Designing a nanobody against a DMP19 domain protein

The target, a DNA mimic protein DMP19 C-terminal domain-containing protein from Bacillota: MSFIDEVLSNISVMSANDVIQSMSRIYDEPVDRDALSAYPQFIQDIIWIIDMDTELAMNGIGGLLENSTGRYADKMIDALRHISADKEAETLAQIYQIYQSDLDSEKIDELAGSLYLYIDFDIWPLLEAYVEAEKERYEASK

The starting nanobody: QVQLQESGGGLVQAGGSLRLSCAASGNILGSFIMGWYRQAPGKEREFVAAILSESNTRYADSVKGRFTISRDNAKNTVYLQMNSLKPEDTAVYYCASLLRGYWGQGTQVTVSS

Predicted starting complex, target first:
């Protein structure tokens, strides 16, 4: 049993903020990223966004593409779309396509400017609103 | 609601040290990801350090080896120990929660040559 199962069993008494913050436990209580598909989509999306943001902040776009996070680029792109960050999702998709073609690293750096979440993009309101809605839908489906 | 309050800034000579604190209150669950950011006049806010877990910390290249982030969960407080300070470290330092959902108001660090 993972900490995610614990969160899901208690979700009715947790705010969206509480749910989002609790997913940071993945760095103390690891869950295999390939196993995340067993959980509701909004849970997966929180974790992909945390991983993306963390890697970007620490190692930049080069790290995001070259480190283990690069294997999950499609998941991160989808997570951005799910929270209605469509411009950022498209930008990341373009970057990944250029990277796979081994073309034009200067274009990658230029595009990456809008993805540094603490500078040009405030992801928190989008993620919190998404999680609030999805949490309610999850609870209603039970 | 989460509230973050920085302290420990001030004026220090180059080569000196400062320790910044970020006290967190409100609905913060156990272990949590926190970070330090800074903004110098005329520049964009930039990442400085993050603590992902007790054993998992990350640093901007410009501060590696000089700065240390740590956490005291009993006090809900995150620290930034800054050693070997340079004039280029002069900035307002901010702490921020996971995904910058909450920010402190900032503390000024001024490093004189």
């Amino acid at each position: 049993m993972s900490f995610i199962d614990e969160v899901l069993s208690n979700i009715s008494v947790m705010s969206a903020n509480d749910v989002i913050q609790s997913m940071s436990r993945i760095y103390d209580e690891p869950v295999d990223r390939d196993a995340l598909s067993a959980y509701p989509q909004f849970i997966q999306d929180i974790i992909w966004i945390i991983d993306m943001d963390t890697e970007l902040a620490m190692n930049g776009i080069g790290g995001l593409l070259e480190n283990s996070t690069g294997r999950y680029a499609d998941k991160m792109i989808d997570a951005l779309r799910h929270i209605s960050a469509d411009k950022e999702a498209e930008t990341l998709a373009q970057i990944y396509q250029i990277y796979q073609s081994d073309l034009d690293s200067e274009k990658i750096d230029e595009l990456a400017g809008s993805l540094y979440l603490y500078i040009d993009f405030d992801i928190w309101p989008l993620l919190e609103a998404y999680v609030e809605a999805e949490k309610e839908r999850y609870e209603a489906s039970k | 609601q989460v509230q973050l309050q920085e302290s420990g800034g001030g004026l220090v000579q180059a080569g000196g040290s400062l320790r910044l604190s970020c006290a967190a209150s409100g609905n913060i669950l156990g272990s949590f990801i926190m970070g330090w950011y800074r903004q110098a006049p005329g520049k964009e806010r930039e990442f400085v350090a993050a603590i992902l877990s007790e054993s998992n910390t990350r640093y901007a290249d410009s501060v590696k080896g000089r700065f240390t982030i740590s956490r005291d969960n009993a006090k809900n407080t995150v620290y930034l120990q800054m050693n070997s300070l340079k004039p280029e470290d002069t900035a307002v330092y901010y702490c921020a929660s996971l995904l910058r959902g909450y920010w402190g108001q900032g503390t000024q660090v001024t490093v004189s040559s």

The site is largely helical. At the start, nanobody I33 (CDR1) rests on target S24 and Y27, L52 (CDR2) on target Y27, T54 and M58, and L99 (CDR3) on target D53 and W124. In the framework, Y37 meets target Y118, and F47 meets target A57 and M58. Numbering runs sequentially along each chain, without an antibody scheme, and all changes are in the nanobody. Every structure and outcome here is computed, and no binding has been measured.

1. Problem: CDR3 residue L98 has no consistent contact with the target. What does L98R do? Solution: The mutant is a poorer predicted binder than the starting design, and it cannot be placed on the target with confidence. A long, charged side chain may fit badly here.

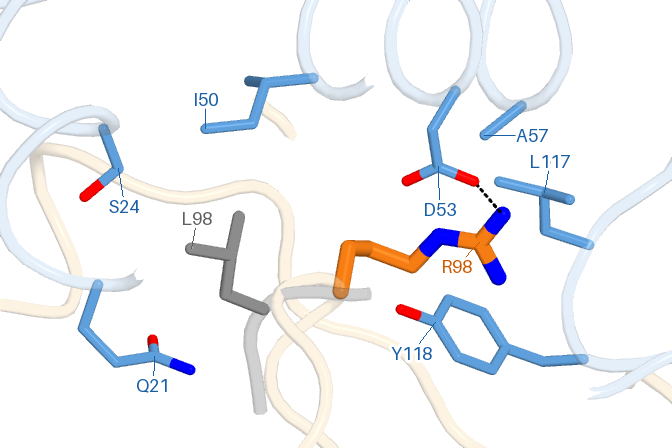
L98R near target D53, A57 and Y118, with the old side chain gray, the new one orange and target residues blue. The close-ups each come from a single predicted structure, whose polar contacts are dashed; a bond that most other predictions lack is treated as absent in the text.

2. Problem: F32, in CDR1, grazes target Q21 and S24. How does F32L compare? Solution: It is an equally good predicted binder, or nearly so, and the starting design stays. Leucine still brushes Q21, suggesting that the ring contributes little in this pose.

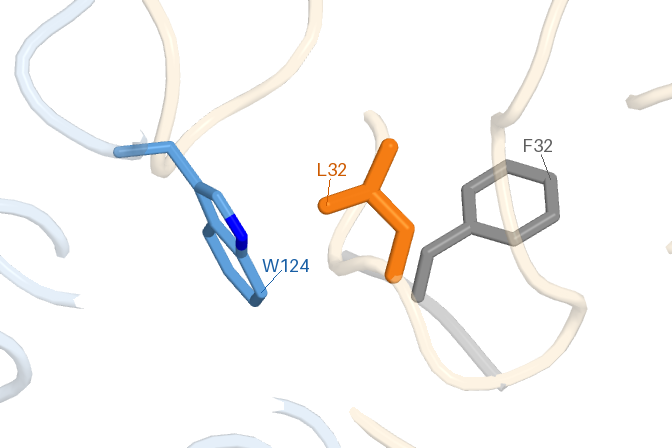
F32L and target W124, with the old binder laid onto the new pose.

3. Problem: S31 (CDR1) skims target S24, R58 (CDR2) lies against target M58, and R100 (CDR3) brushes target L117 and W124. What follows from S31L, R58K and R100L together? Solution: A far poorer predicted binder results. With no reliable pose, contacts cannot show which change is responsible.

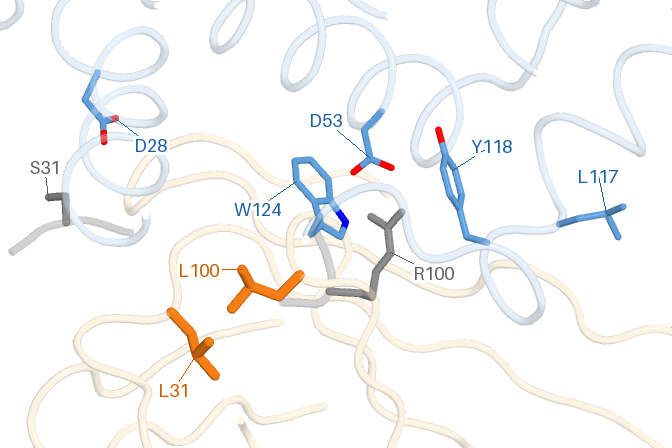
R100L and S31L with target D28, L117 and W124.

4. Problem: G101, in CDR3, makes no lasting target contact. What happens with G101D? Solution: This mutant is a poorer predicted binder, although aspartate rests on target W124 and nanobody S53 settles against target D28. The added contacts do not explain the loss; perhaps the loop needs glycine's flexibility.

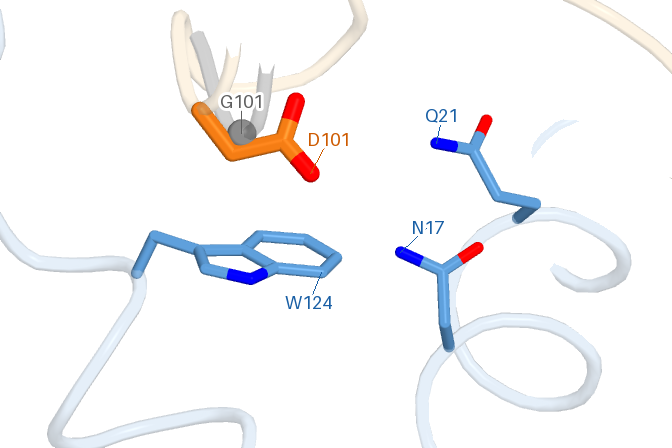
G101D with target N17, Q21 and W124.

5. Problem: S31 lightly touches target S24, S53 (CDR2) grazes target Y27 and D28, and L98 has no regular partner. How do S31R, S53L and L98T fare? Solution: Together they give a far poorer predicted binder with an uncertain pose. Replacing both serines with larger residues may crowd the site, though no change is tested alone.

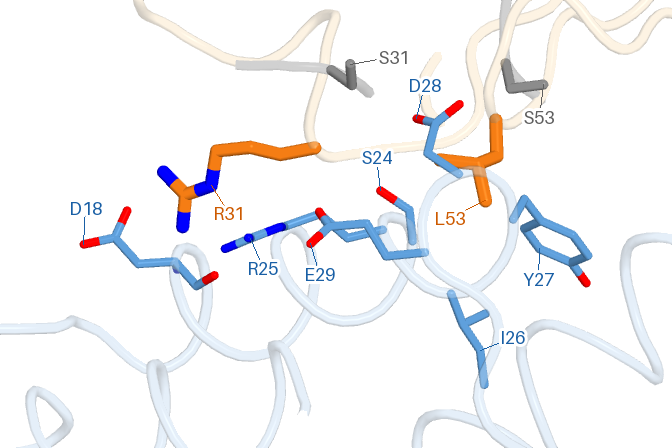
S53L and S31R near target S24, Y27 and D28, with the mutant laid onto the earlier pose.

6. Problem: In CDR2, A50 skims target M58 and R58 leans on it, while R100 brushes target L117 and W124. What do A50M, R58K and R100S do? Solution: The mutant is a poorer predicted binder and has no dependable placement. It shares R58K with mutant 3, which raises suspicion of that change without proving anything.

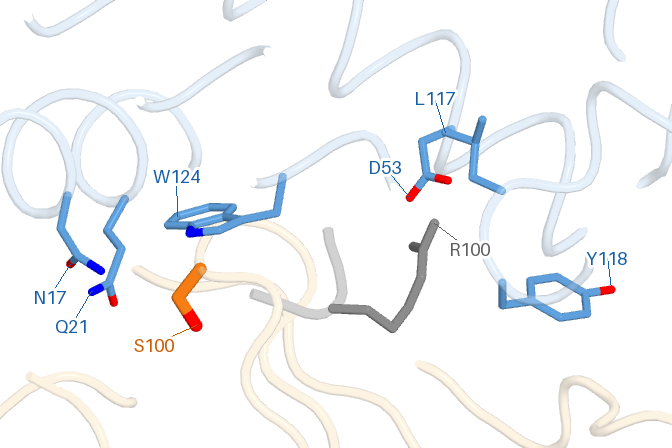
R100S near target L117 and W124, with the mutant laid onto the earlier pose.

7. Problem: S53 grazes target Y27 and D28, while S55 (CDR2) and L98 lack stable contacts. What comes of S53G, S55R and L98F? Solution: This is a better predicted binder, and all three changes carry forward. F98 lies against target T54, A57 and M58, a mostly nonpolar patch suited to an aromatic ring. G53 and R55 only brush target D28, but the backbone of nanobody E54 now hydrogen-bonds to it. Either region could account for the gain.

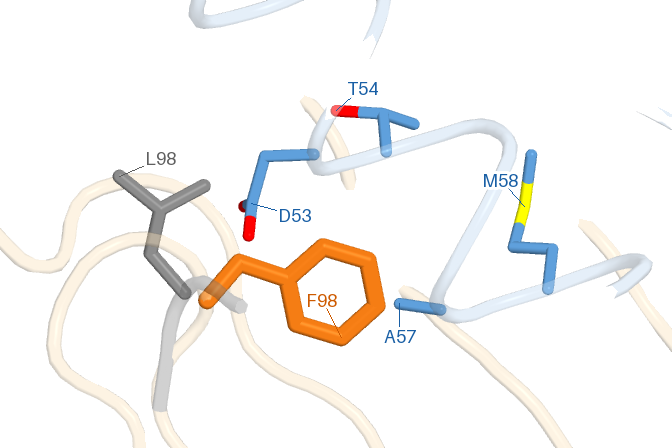
L98F with target T54, A57 and M58, the old binder laid onto the new pose.

8. Problem: S31 now skims target Q21, and N56 (CDR2) hydrogen-bonds to the backbone of target Y27. What is the effect of S31L with N56S? Solution: The pair makes a better predicted binder and is kept. S56 retains that bond, nestles against Y27, and hydrogen-bonds to target D28 through both side chain and backbone. Nanobody R55 adds a backbone bond to D28, while I33 leaves target Y27. Since L31 has no consistent contact, the short serine drawing CDR2 closer is the likelier explanation.

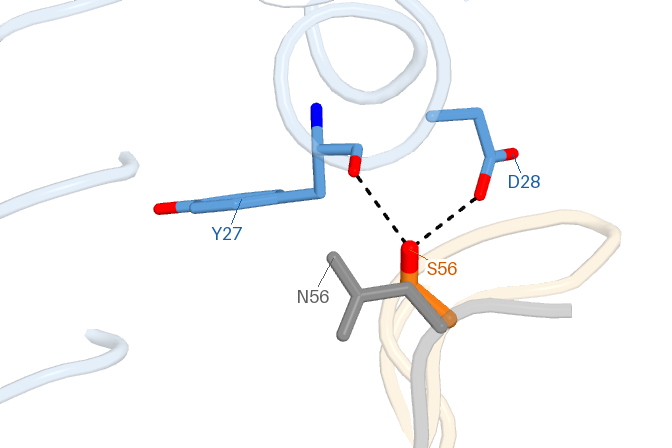
N56S with target Y27 and D28.

9. Problem: L29 (CDR1) grazes target N17 and W124, and S56 bonds to target Y27 and D28. How does L29Q with S56H compare? Solution: Against the best design so far, it is a far poorer predicted binder. Q29 just reaches target Q21, and H56 rests on Y27 without the hydrogen bonds. Histidine is probably too bulky to take serine's place.

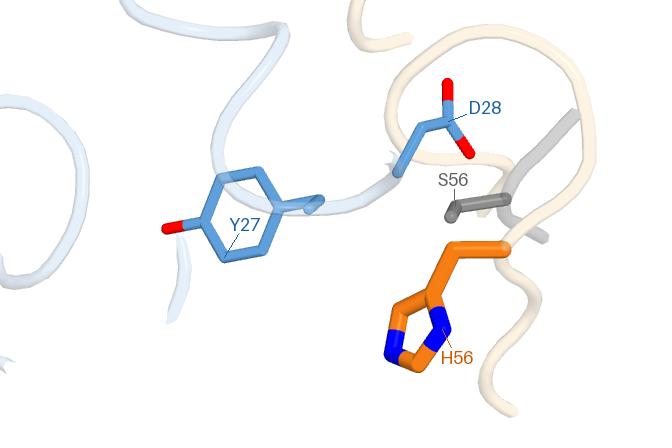
S56H with target Y27 and D28.

10. Problem: I33 sits against target S24. What does I33P do? Solution: Proline yields a better predicted binder and is retained. It keeps the S24 contact, while nanobody L31 gains a backbone hydrogen bond to S24 and F32 stops leaning on it. Proline restricts the backbone, which may hold CDR1 in a favorable shape.

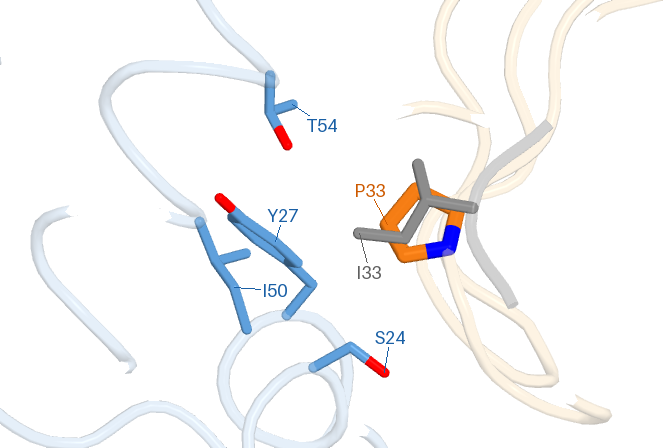
I33P with target S24, Y27, I50 and T54.

11. Problem: L52 lies against target Y27 and T54, and R100 now rests on target W124. What follows from L52I and R100K? Solution: The result is a far poorer predicted binder. I52 only skims target Y27, T54 and M58, K100 only skims target D122 and W124, and nanobody L99 loses target I123. Both changes preserve chemical class, so side-chain shape seems to matter at one or both positions.

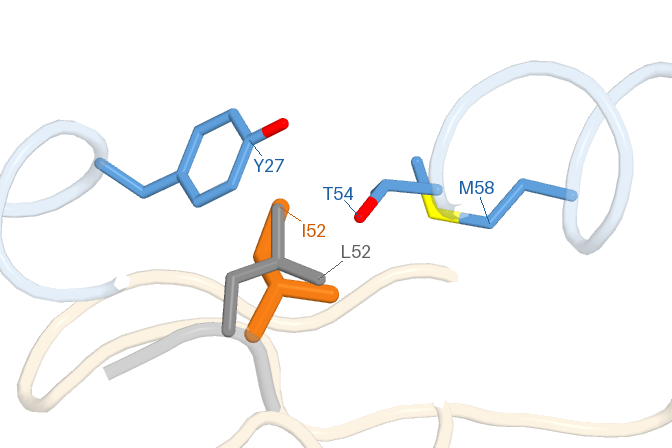
L52I with target Y27, T54 and M58.

12. Problem: L29 brushes target Q21, and R100 leans on target W124. How do L29I and R100I fare? Solution: They produce a poorer predicted binder. I100 still meets W124 and nanobody L31 gains target Q21, but I29 has no steady partner, P33 leaves target S24, and L99 leaves target I123. Isoleucine's branching near the backbone may unsettle either loop.

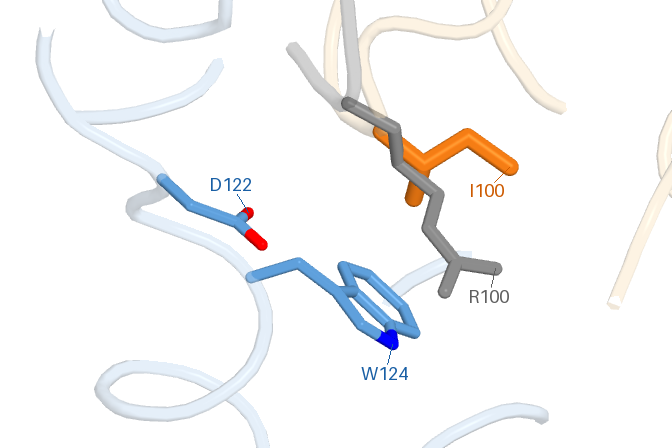
R100I with target D122 and W124.

13. Problem: L52 contacts target Y27 and T54, and G53 grazes target D28. What happens with L52Q and G53K? Solution: The mutant is a far poorer predicted binder. K53 forms a salt bridge with D28, rests on Y27 and bonds to its backbone, but the pose shifts. Q52 lies on target M58 instead, nanobody F32 loses target W124, and Y37 loses its hydrogen bond to the backbone of target A57. The new polar contacts apparently cannot repay the disturbed fit.

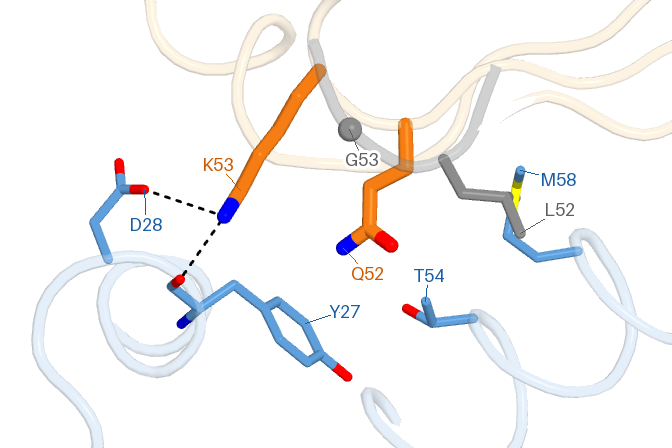
L52Q and G53K with target Y27, D28, T54 and M58, the old binder laid onto the new pose.

14. Problem: G53 makes only slight contact with target D28. What does G53A do? Solution: It is neither a better nor a poorer predicted binder, so glycine stays. Alanine rests on D28. Nanobody F32 gains a backbone bond to target Q21 but stops packing against Q21 and W124, and L31 loses its bond to target S24. Gains and losses may cancel.

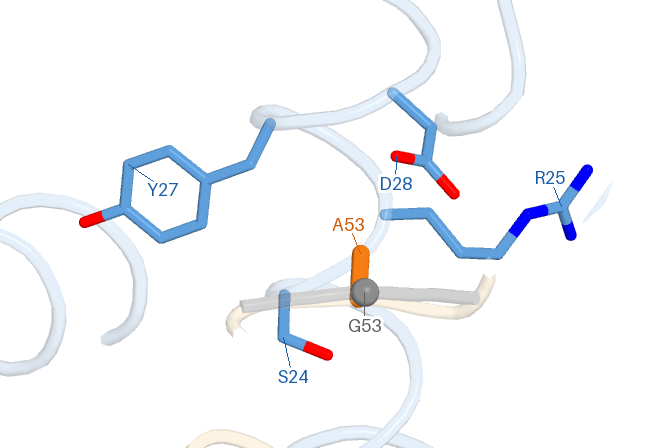
G53A with target S24, R25, Y27 and D28.

15. Problem: L31 bonds through its backbone to target S24 and leans on target R25, while F32 contacts target Q21, I50 and W124. What comes of L31I and F32W? Solution: A better predicted binder emerges, and both changes carry forward. I31 keeps leucine's contacts, while W32 keeps phenylalanine's and adds target I20 and S24. The larger ring probably fills this partly hydrophobic surface more completely, though its effect is not isolated.

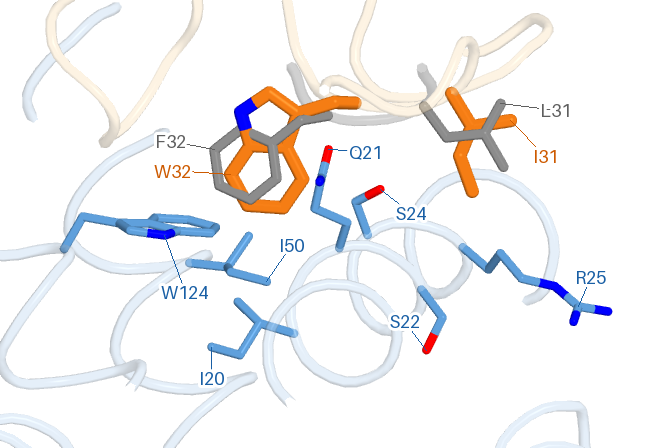
F32W and L31I with target I20, Q21, S24, R25, I50 and W124.

16. Problem: G53 skims target D28, F98 covers target T54, A57 and M58, and R100 rests on target W124. How do G53L, F98Y and R100K compare? Solution: They make a far poorer predicted binder whose placement is unresolved. Leucine at 53 and lysine at 100 each appear in an earlier poorer mutant, so tyrosine's hydroxyl cannot be singled out.

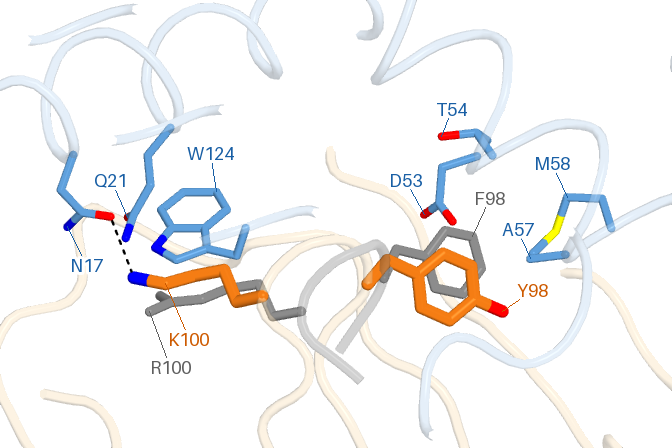
F98Y and R100K with target T54, A57, M58 and W124.

17. Problem: S56 hydrogen-bonds to target Y27 and D28, and F98 lies on target T54, A57 and M58. What do S56D and F98P do? Solution: This mutant is a far poorer predicted binder. D56 merely brushes Y27, P98 merely brushes target D53, and nanobody Y37 loses its bond to A57. Aspartate may be repelled by D28, and proline seems too small to cover the ring's patch.

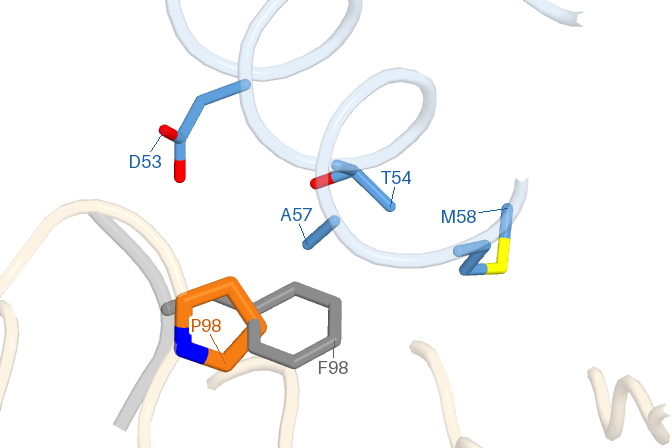
F98P with target D53, T54, A57 and M58.

The best design overall is mutant 15, a far better predicted binder than the start, with a confidently modelled interface. It carries S31I, F32W, I33P, S53G, S55R, N56S and L98F.

Its sequence: QVQLQESGGGLVQAGGSLRLSCAASGNILGIWPMGWYRQAPGKEREFVAAILGERSTRYADSVKGRFTISRDNAKNTVYLQMNSLKPEDTAVYYCASFLRGYWGQGTQVTVSS

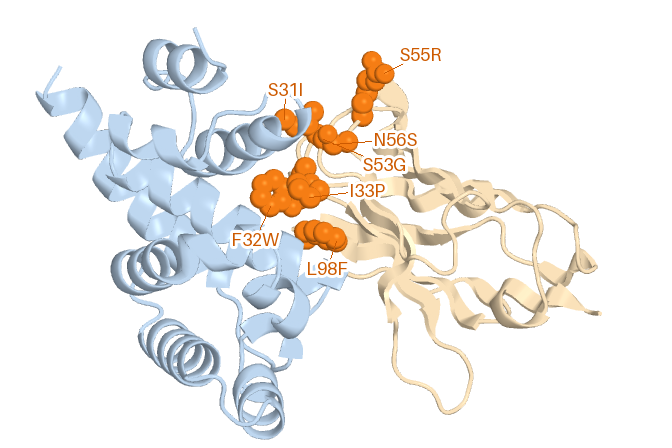
The final complex, with the target pale blue, the nanobody pale orange and side chains that differ from the start as orange spheres.

For this target, the predictions favor nonpolar packing supported by backbone hydrogen bonds. In CDR1, they favor a large aromatic at 32, reaching target I20, I50 and W124, and proline at 33 against target S24. In CDR2, they favor leucine at 52 on target Y27, T54 and M58, glycine or alanine at 53, and serine at 56, with the backbone of 54 to 56 bonding to target D28.

In CDR3, the favored arrangement has phenylalanine at 98 over target T54, A57 and M58, and arginine at 100 on target W124. Between them, L99, which is never varied, contacts target I49, D53, Y116, I123 and W124. Nanobody Y37 bonds to the backbone of target A57, and F47, A50 and R58 gather around target M58.

The predictions argue against arginine at 98 and aspartate at 101. Less certainly, because these changes come in combinations, they argue against large residues at 53, histidine or aspartate at 56, and replacing L29, L52, R58 or R100.